# Mutating an antibody against Dinitrogenase iron-molybdenum cofactor

The target is Dinitrogenase iron-molybdenum cofactor, from Anaerotignum: MKIAIAVEQKTVSAHFGKCPEFLIADIKGGKLIQSETLLIPKHSPGSVPELLHSKKIQRILCGGMGTTAAAFFHTYGIQVITGVTGDVNQALNAFMNGTLLANGPSFCTPGSKGC

The starting antibody Fv, with heavy (H:) and light (L:) chains each numbered sequentially: VH: QVQLVQSGAEVKKPGSSVKVSCKASGGVFAVYPYGWVRQAPGQGLEWVGSVFPLLGKINYARKFQGRVTITADKSSNIAYMELTSLRFEDTAVYYCARGRLIGGDGDDEDLRFFVDVWGQGTTVTVSS VL: QSALTQPPSASGSPGQSVTISCTGTYNDVDYGDYVSWYQQHAGKVPKLMIFEASNRPSGVPDRFSGSKSGNTASLTVSGLQAEDEADYYCSSSEAGRLDVVFGGGTKLTVL

This is the structural model for those sequences.
Amino acid sequence: MKIAIAVEQKTVSAHFGKCPEFLIADIKGGKLIQSETLLIPKHSPGSVPELLHSKKIQRILCGGMGTTAAAFFHTYGIQVITGVTGDVNQALNAFMNGTLLANGPSFCTPGSKGC
Amino acid sequence: QVQLVQSGAEVKKPGSSVKVSCKASGGVFAVYPYGWVRQAPGQGLEWVGSVFPLLGKINYARKFQGRVTITADKSSNIAYMELTSLRFEDTAVYYCARGRLIGGDGDDEDLRFFVDVWGQGTTVTVSS
Amino acid sequence: QSALTQPPSASGSPGQSVTISCTGTYNDVDYGDYVSWYQQHAGKVPKLMIFEASNRPSGVPDRFSGSKSGNTASLTVSGLQAEDEADYYCSSSEAGRLDVVFGGGTKLTVL
């Protein structure tokens, strides 16, 4: 399974649409096989969803995401998990262990605070 | 390779309707807006309207409001334009146009686009 | 309300440069950043030449360039060739409307 985690300053980004990087993790049997950092110097509508789809990403973890971005991910068959906070490595470990708590807010309107 | 293939030429009488199809191949259909542009003989390009299947968003140019219906069928990857109450001045080539999104930050609903792919055109002739 | 104004014609000799203007009356302050240019030879479908004011798609020769200043965008064709004789349209998109406004077109003649 390949997943992406939105990253800002070594924590899970609260703002998918503005985050500077993603951690891409390849996971098999609940274990991390490899990871890479993907830098995003410029966001444009649908660009990150398209890129993650081309990399065969199955799930995206972030703090918050706009409804338009979520629609792109849904169309590509990528599951969106919002409400994820804290240290990126801790979130990754919680995901692999099945203990990840995603108790954040629902999707937000693009351009509003928190997107 | 992205291609837009439109239905064939049509000859219609005044007061009737025409429905033009646009089959998109290549890429994921729903993530692009599809527009319709017409060009009357010897005239410039004129925007008719658009559909963005991802958001279910449809917009019609004011001139065509009330006479045009634009739809998209995600299951077949076909966009449609239907123009009703045809007049002689509706005689034109009708182009299907696929857009690419630009502008704003990611997640921005204030979307803009430009046309990156054109269909071959469908000639509609309104004649008695 | 929104309009894009182009000169109806332009001309140049082979090897020269020609600039075609596109002036907007939009209330959108970012209008110039989102101008696109299309080339249409007689009887052919339009072809994208420039997007986002100055970006050239793959396969478009670098002698086609775009620029902007204020509410005016410009297409410059350098090193004119006979094959550049065509109609040229500018276009822009209003934010949030998912529509395109076209200029009236400029007929470029290579003398």
């Amino acid at each position: 399974m390949k997943i992406a985690i939105a990253v800002e300053q070594k924590t899970v980004s609260a703002h998918f649409g503005k985050c500077p990087e993603f951690l891409i993790a390849d996971i098999k049997g609940g274990k991390l096989i490899q990871s890479e950092t993907l830098l995003i110097p410029k966001h444009s509508p649908g660009s990150v969803p398209e890129l993650l789809h081309s990399k065969k990403i199955q799930r995206i973890l972030c703090g918050g995401m706009g409804t338009t971005a979520a629609a792109f991910f849904h169309t590509y068959g990528i599951q969106v998990i919002t409400g994820v906070t804290g240290d990126v490595n801790q979130a990754l470990n919680a995901f692999m262990n099945g203990t990840l708590l995603a108790n954040g807010p629902s999707f937000c309107t693009p351009g509003s605070k928190g997107c | 390779q992205v291609q837009l293939v439109q239905s064939g030429a049509e000859v219609k009488k005044p007061g009737s309707s025409v429905k033009v199809s646009c089959k998109a191949s290549g890429g994921v259909f729903a993530v692009y807006p599809y527009g319709w542009v017409r060009q009357a003989p010897g005239q410039g390009l004129e925007w008719v309207g658009s559909v963005f299947p991802l958001l279910g968003k449809i917009n019609y140019a004011r001139k065509f409001q009330g006479r045009v219906t634009i739809t998209a069928d995600k299951s077949s990857n076909i966009a449609y334009m239907e123009l009703t109450s045809l007049r002689f001045e509706d005689t034109a080539v009708y182009y299907c146009a696929r857009g690419r999104l630009i502008g704003g930050d990611g997640d921005d609903e204030d979307l803009r686009f430009f046309v990156d792919v054109w269909g071959q055109g469908t000639t509609v002739t309104v004649s008695s | 309300q929104s309009a894009l104004t182009q000169p109806p014609s332009a001309s140049g000799s082979p090897g020269q440069s020609v600039t075609i203007s596109c002036t907007g009356t939009y209330n959108d302050v970012d209008y110039g950043d989102y101008v696109s240019w299309y080339q249409q030879h007689a009887g052919k479908v339009p072809k994208l030449m420039i997007f986002e004011a100055s970006n050239r798609p793959s396969g478009v020769p670098d002698r086609f360039s775009g620029s902007k200043s204020g509410n005016t965008a410009s297409l410059t064709v350098s090193g004119l060739q006979a094959e550049d004789e065509a109609d040229y349209y500018c276009s822009s998109s209003e934010a949030g409307r998912l529509d395109v406004v076209f200029g009236g077109g400029t007929k470029l003649t290579v003398l």

Every structure here is computed, and every binding outcome is a prediction drawn from a modelled interface rather than a measurement.

## H:V31I

Q: With the starting design as the reference, what follows from enlarging H:V31 in CDR-H1 to isoleucine?

A: Predicted binding is reduced. The valine rests against target F72, T75 and Y76. Isoleucine keeps F72 and T75 but loses Y76, and H:L54 also comes away from T75. The extra carbon may disturb a close fit against this helical surface.

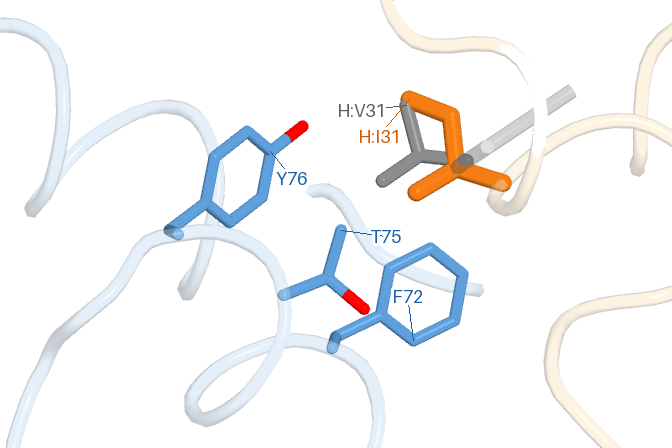
H:V31I is shown with the old side chain in gray, the new one in orange, and target F72, T75 and Y76 in blue. Each close-up shows one of several predicted models, with close polar atoms joined by dashes; some don't hold up in repeat predictions, and the text doesn't count them.

## H:F52L, H:L55F and H:I102L

Q: How does a mutant fare that exchanges hydrophobic side chains in CDR-H2 and CDR-H3?

A: It is expected to reduce affinity greatly. In the reference, H:F52 meets target F72, H:L55 meets target T68, and H:I102 grazes target P45. The mutant cannot be placed reliably on the target. Shape apparently matters as well as hydrophobicity, though no single mutation can be blamed.

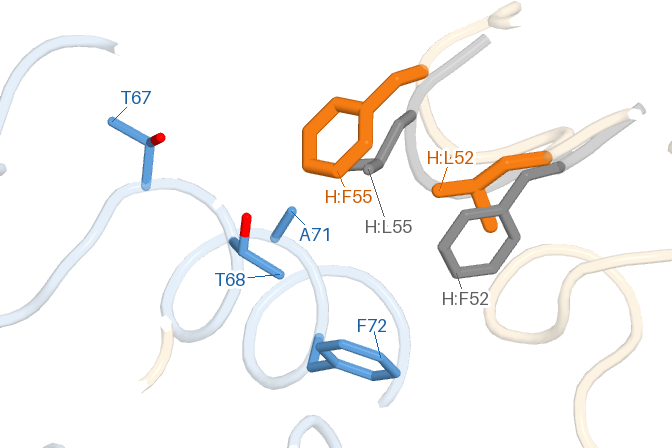
H:L55F and H:F52L appear beside target T67, T68, A71 and F72.

## H:L54N, H:L55F and H:G103N

Q: What happens when H:L55F is combined with asparagines at H:54 and H:103?

A: Predicted binding is sharply reduced. H:L54 normally covers target A71, F72 and T75, with H:L55 against T68 and H:G103 just reaching P45. The mutant has no dependable bound model. A polar amide may suit the leucine's patch poorly, but the effects are not separated.

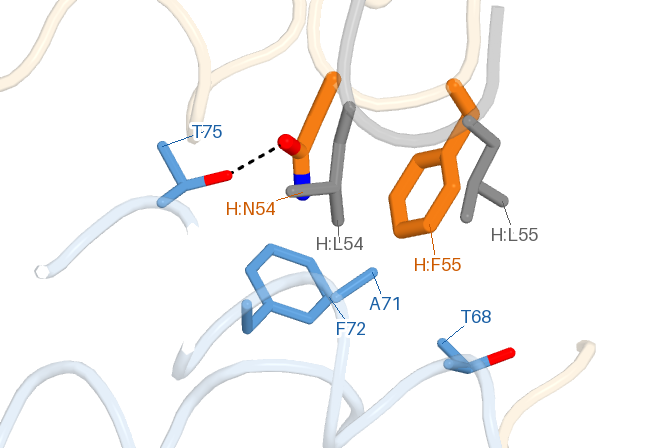
H:L54N and H:L55F are drawn with target T68, A71, F72 and T75.

## H:D108E

Q: Does lengthening this acidic CDR-H3 side chain matter?

A: Predicted binding is essentially unchanged, so the starting design remains the reference. Aspartate has no lasting contact with the target, and glutamate only brushes target T68 and P110. The charge is the same, and the added reach seems to offer little.

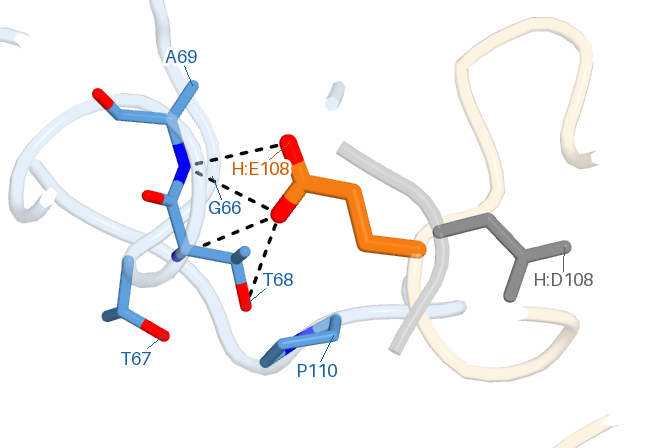
H:D108E is shown near target G66, T67, T68, A69 and P110.

## H:D108G

Q: What if that side chain is removed altogether?

A: The mutation is expected to enhance affinity, and this mutant becomes the reference. Glycine only skims target T68, but neighbouring H:E109 now settles against target G111. Since glutamate makes no difference, the gain may come from shedding a charge or from letting the loop bend more freely.

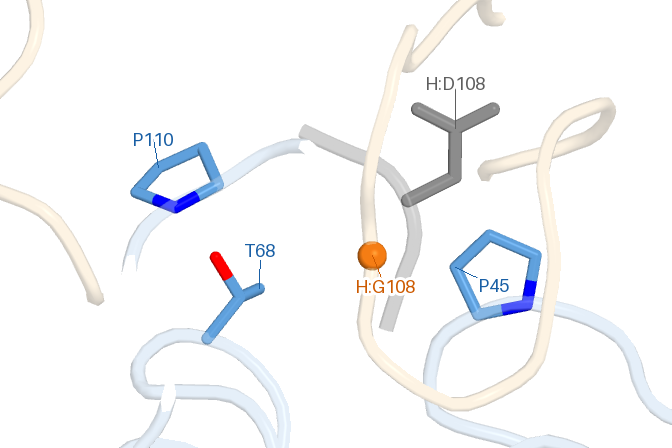
H:D108G appears with target P45, T68 and P110.

## H:L54R

Q: With H:D108G carried forward, what does arginine do at H:54?

A: It greatly reduces predicted binding. Leucine lies across target A71, F72 and T75, whereas the arginine mutant finds no convincing placement. A long, charged side chain probably pays heavily for leaving water to sit on this mostly nonpolar patch.

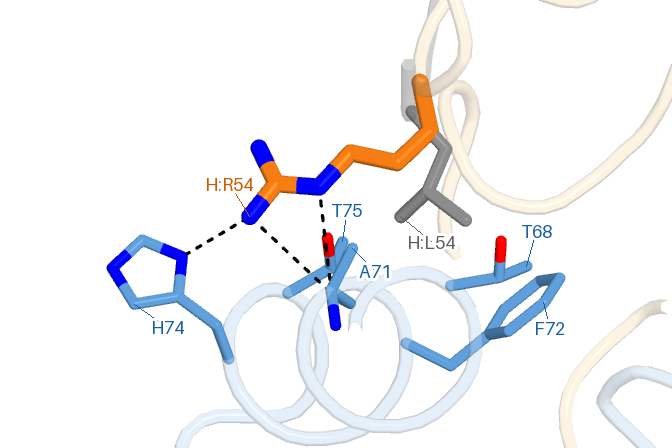
H:L54R is drawn beside target T68, A71, F72, H74 and T75.

## H:L54F

Q: How does a nonpolar ring fare at the same position?

A: Here too, predicted binding is strongly reduced. Phenylalanine retains target A71 and F72 but gives up T75, and H:L55 parts from target T68. Together with the arginine result, this suggests that the site depends on leucine's size and shape.

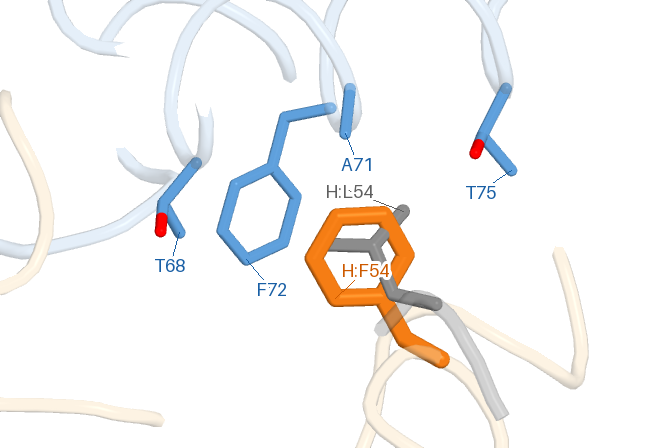
H:L54F is shown with target T68, A71, F72 and T75.

## H:L101M, H:D105V and H:D107W

Q: What comes of replacing two CDR-H3 aspartates with hydrophobic residues, alongside methionine at H:101?

A: The combination is expected to reduce affinity. H:W107 spreads over target F16, P45, G46, P49, T68, A69 and F72, but the aspartate's hydrogen bonds to the backbone of target G17 and G66 disappear. H:V105 forfeits a salt bridge to target K18, and H:M101 keeps target P45 without F72.

Nearby, H:G106 loses its backbone hydrogen bond to target G17, and H:E109 leaves target G111. The new packing apparently fails to repay these losses.

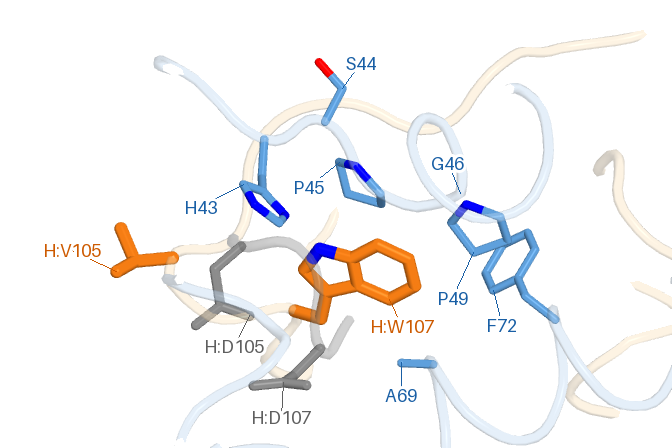
H:D107W and H:D105V appear with target residues including P45, G46, P49, A69 and F72.

## H:F52A

Q: What is the effect of trimming this CDR-H2 ring to alanine?

A: Predicted binding is reduced. Alanine no longer reaches target F72, and H:L101 also slips off target P45. The contact between aromatic rings probably contributes directly and may help position CDR-H3.

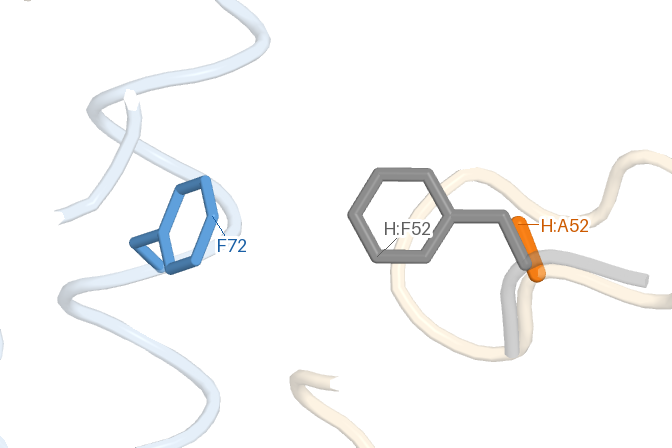
H:F52A is shown opposite target F72.

## H:A30S, H:G106Q and H:D107I

Q: How do glutamine and isoleucine in CDR-H3 fare together with serine in CDR-H1?

A: They are expected to reduce affinity. H:G106 and H:D107 both hydrogen-bond to the backbone of target G17, and the aspartate also bonds to G66. In their place, H:Q106 leans on target G17 and C115, and H:I107 on target P45, T68 and F72. H:30 grazes target T75 either way. Trading hydrogen bonds for packing is again a plausible cost, though no mutation is isolated.

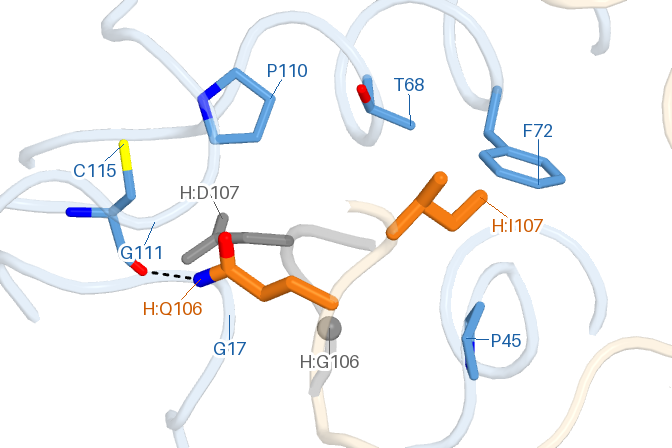
H:D107I and H:G106Q are shown near target G17, P45, T68, F72 and C115, with the old binder laid onto the new pose.

## H:L55Y, H:G108L and H:L111R

Q: What happens when all three positions receive larger side chains?

A: Predicted binding is greatly reduced. In the reference, H:L55 sits against target T68, H:G108 lightly touches it, and H:L111 meets target P45. The mutant yields no trustworthy complex, so contacts cannot show whether bulk, charge or lost flexibility is responsible.

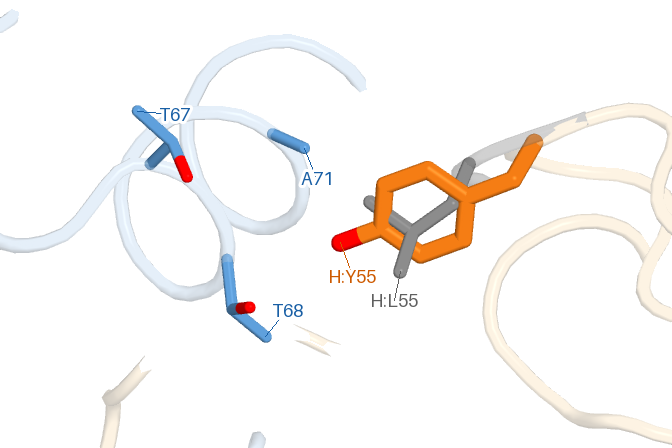
H:L55Y is drawn with target T67, T68 and A71.

## H:F52I, H:L54F and H:L55F

Q: What if CDR-H2 has aromatic rings at H:54 and H:55 in place of the one at H:52?

A: A large reduction in affinity is expected. H:I52 loses target F72, and H:F54 keeps A71 without F72 or T75, while H:F55 adds A71 to its T68 contact.

CDR-H1 contacts change too: H:V28 gains target T75, H:Y32 gains F72, and H:V31 exchanges Y76 for A71. These seem to be poor substitutes for CDR-H2's original fit around target F72.

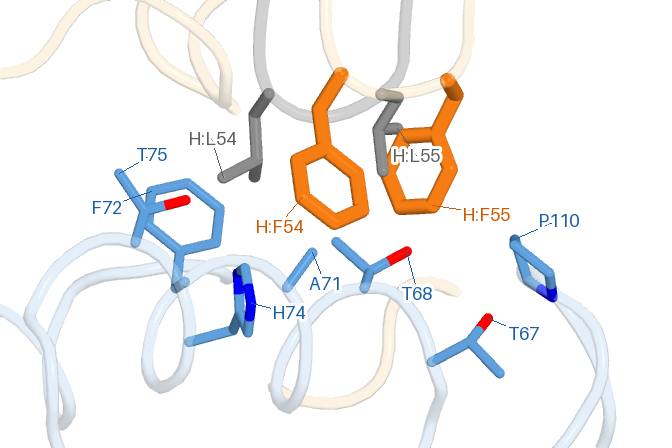
H:L54F and H:L55F appear beside target residues including T68, A71, F72 and T75.

## H:I102L, H:G104I and H:D105Y

Q: What results from placing leucine, isoleucine and tyrosine in this stretch of CDR-H3?

A: Predicted binding is improved, and all three mutations join H:D108G in the reference. The pose shifts. Where H:D105 forms a salt bridge with target K18, H:Y105 nestles among target F16, G17, H43, P45, T68, A69 and C115. It also hydrogen-bonds to the backbone of target G46, and its own backbone pairs with that of G114.

H:I104 gains a contact with target K113, while H:102 still only brushes P45. Meanwhile, H:L101 leaves target F72, and H:G106 and H:D107 lose their bonds to G17. Tyrosine may compensate by supplying both packing and hydrogen bonds, but this mutant alone cannot assign credit.

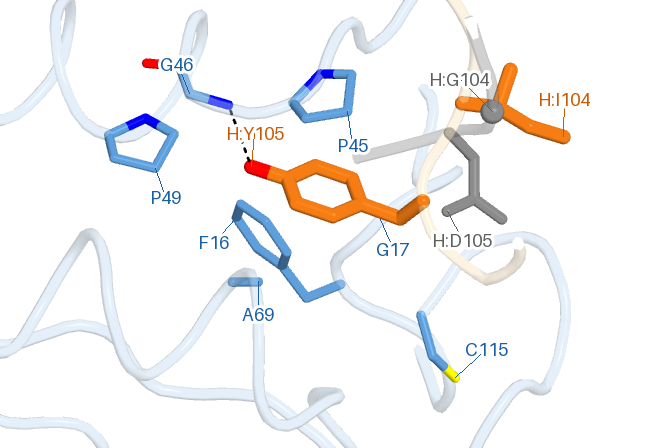
H:D105Y and H:G104I are shown with target F16, G17, P45, G46, P49, A69 and C115.

## H:Y105S

Q: What does serine, a hydroxyl without the ring, do at H:105?

A: It is expected to reduce affinity. The tyrosine's network gives way to contact with target K18. H:G106 and H:D107 regain their hydrogen bonds to target G17, and H:D107 also rests against it, but this does not make up the difference. The single mutation supports a real contribution from tyrosine, probably through its reach and broad ring.

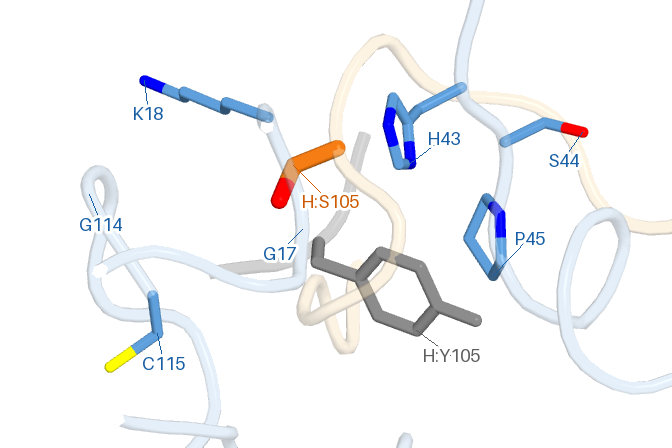
H:Y105S appears near target G17, K18, H43, P45, G114 and C115.

## H:Y32M

Q: How does methionine compare with this CDR-H1 tyrosine?

A: Predicted binding is sharply reduced. H:Y32 hydrogen-bonds to target E50, whereas methionine lacks a hydroxyl and makes no persistent contact. H:Y105 also loses target T68, C115 and its backbone bond to G114. H:Y32 may therefore help hold the orientation on which CDR-H3 depends.

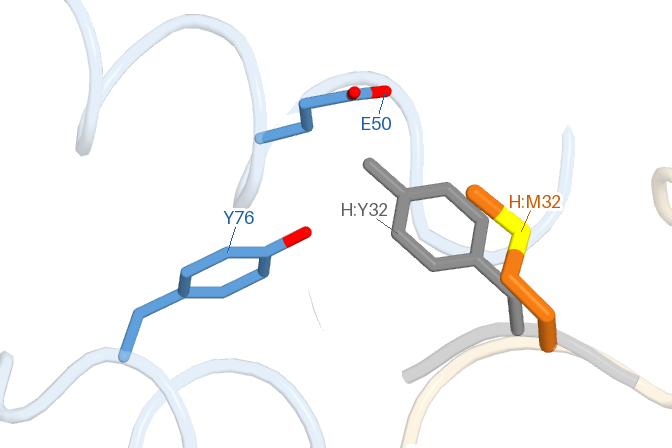
H:Y32M is drawn with target E50 and Y76.

## H:V31N, H:G103H and L:N55D

Q: What follows from these polar substitutions across both chains?

A: The mutant is expected to have much reduced affinity. In the reference, H:V31 fits against target F72, T75 and Y76, H:G103 skims target H43, S44 and P45, and L:N55 has no stable contact. The mutant's placement is too uncertain to interpret. Asparagine may suit the valine's aromatic neighbours poorly, but the other mutations could also contribute.

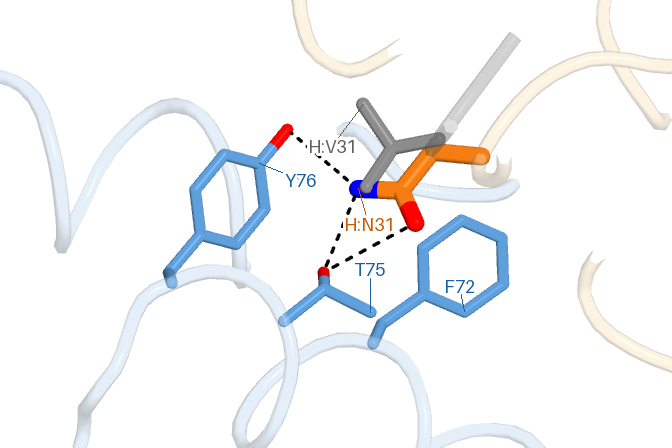
H:V31N is shown beside target F72, T75 and Y76.

## L:L98D

Q: What is the effect of exchanging this CDR-L3 leucine for aspartate?

A: Predicted binding is improved, and the mutant becomes the reference. Neither residue makes a sustained contact with the target, so the contacts do not explain the gain.

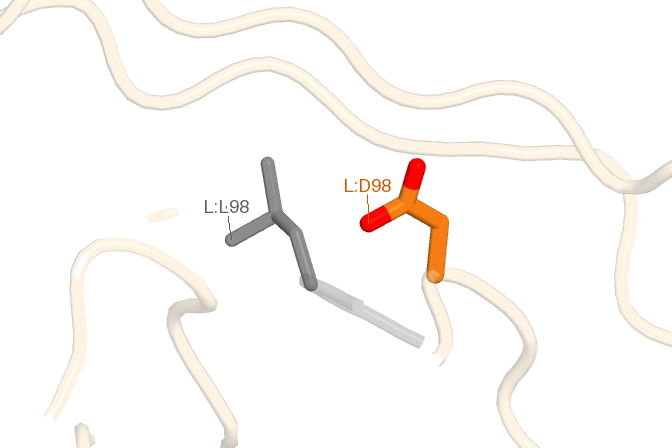
L:L98D is shown with the old binder laid onto the new pose and no target residue close enough to draw.

## H:I102L, H:G104I, H:D105Y, H:D108G and L:L98D together

The best design overall carries these mutations: VH: QVQLVQSGAEVKKPGSSVKVSCKASGGVFAVYPYGWVRQAPGQGLEWVGSVFPLLGKINYARKFQGRVTITADKSSNIAYMELTSLRFEDTAVYYCARGRLLGIYGDGEDLRFFVDVWGQGTTVTVSS VL: QSALTQPPSASGSPGQSVTISCTGTYNDVDYGDYVSWYQQHAGKVPKLMIFEASNRPSGVPDRFSGSKSGNTASLTVSGLQAEDEADYYCSSSEAGRDDVVFGGGTKLTVL

Its predicted binding is greatly improved over the start, and its interface is modelled with confidence.

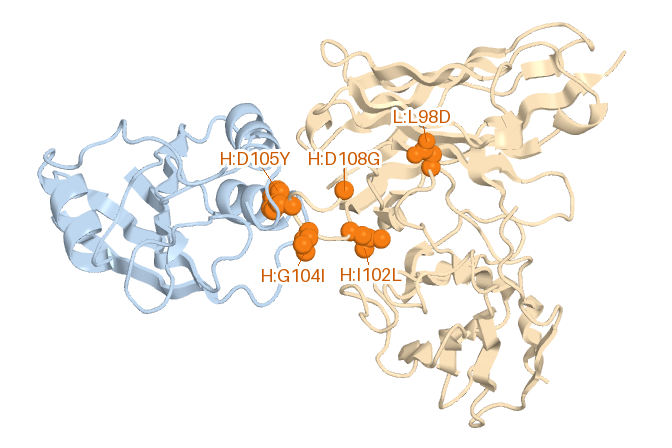
The whole final complex shows the target in pale blue, the binder in pale orange, and side chains that differ from the start as orange spheres.

## What this target wants from a binder

The predictions favor closely fitted hydrophobic side chains on the target helix around F72: valine at H:31, phenylalanine at H:52 and leucine at H:54, with H:V28 beside target Y76. They also favor tyrosine at H:32, hydrogen-bonded to target E50, which forms a salt bridge with H:R100 as well.

In CDR-H3, they favor tyrosine at H:105, which reaches target F16, G17, P45, T68, A69, F72 and C115 in the final model and bonds to the backbone of G46 and G114. H:L101 lies against target P45. Salt bridges join H:D107 to target K113 and L:E52 to target K42, although their individual worth is untested. Glycine at H:108 and aspartate at L:98 are favored despite little or no direct contact.

The predictions argue against extra bulk at H:31, arginine or phenylalanine at H:54, and removing the rings at H:32, H:52 or H:105. With less certainty, because the mutations come in groups, they also discourage giving up hydrogen bonds to the target's backbone for packing alone.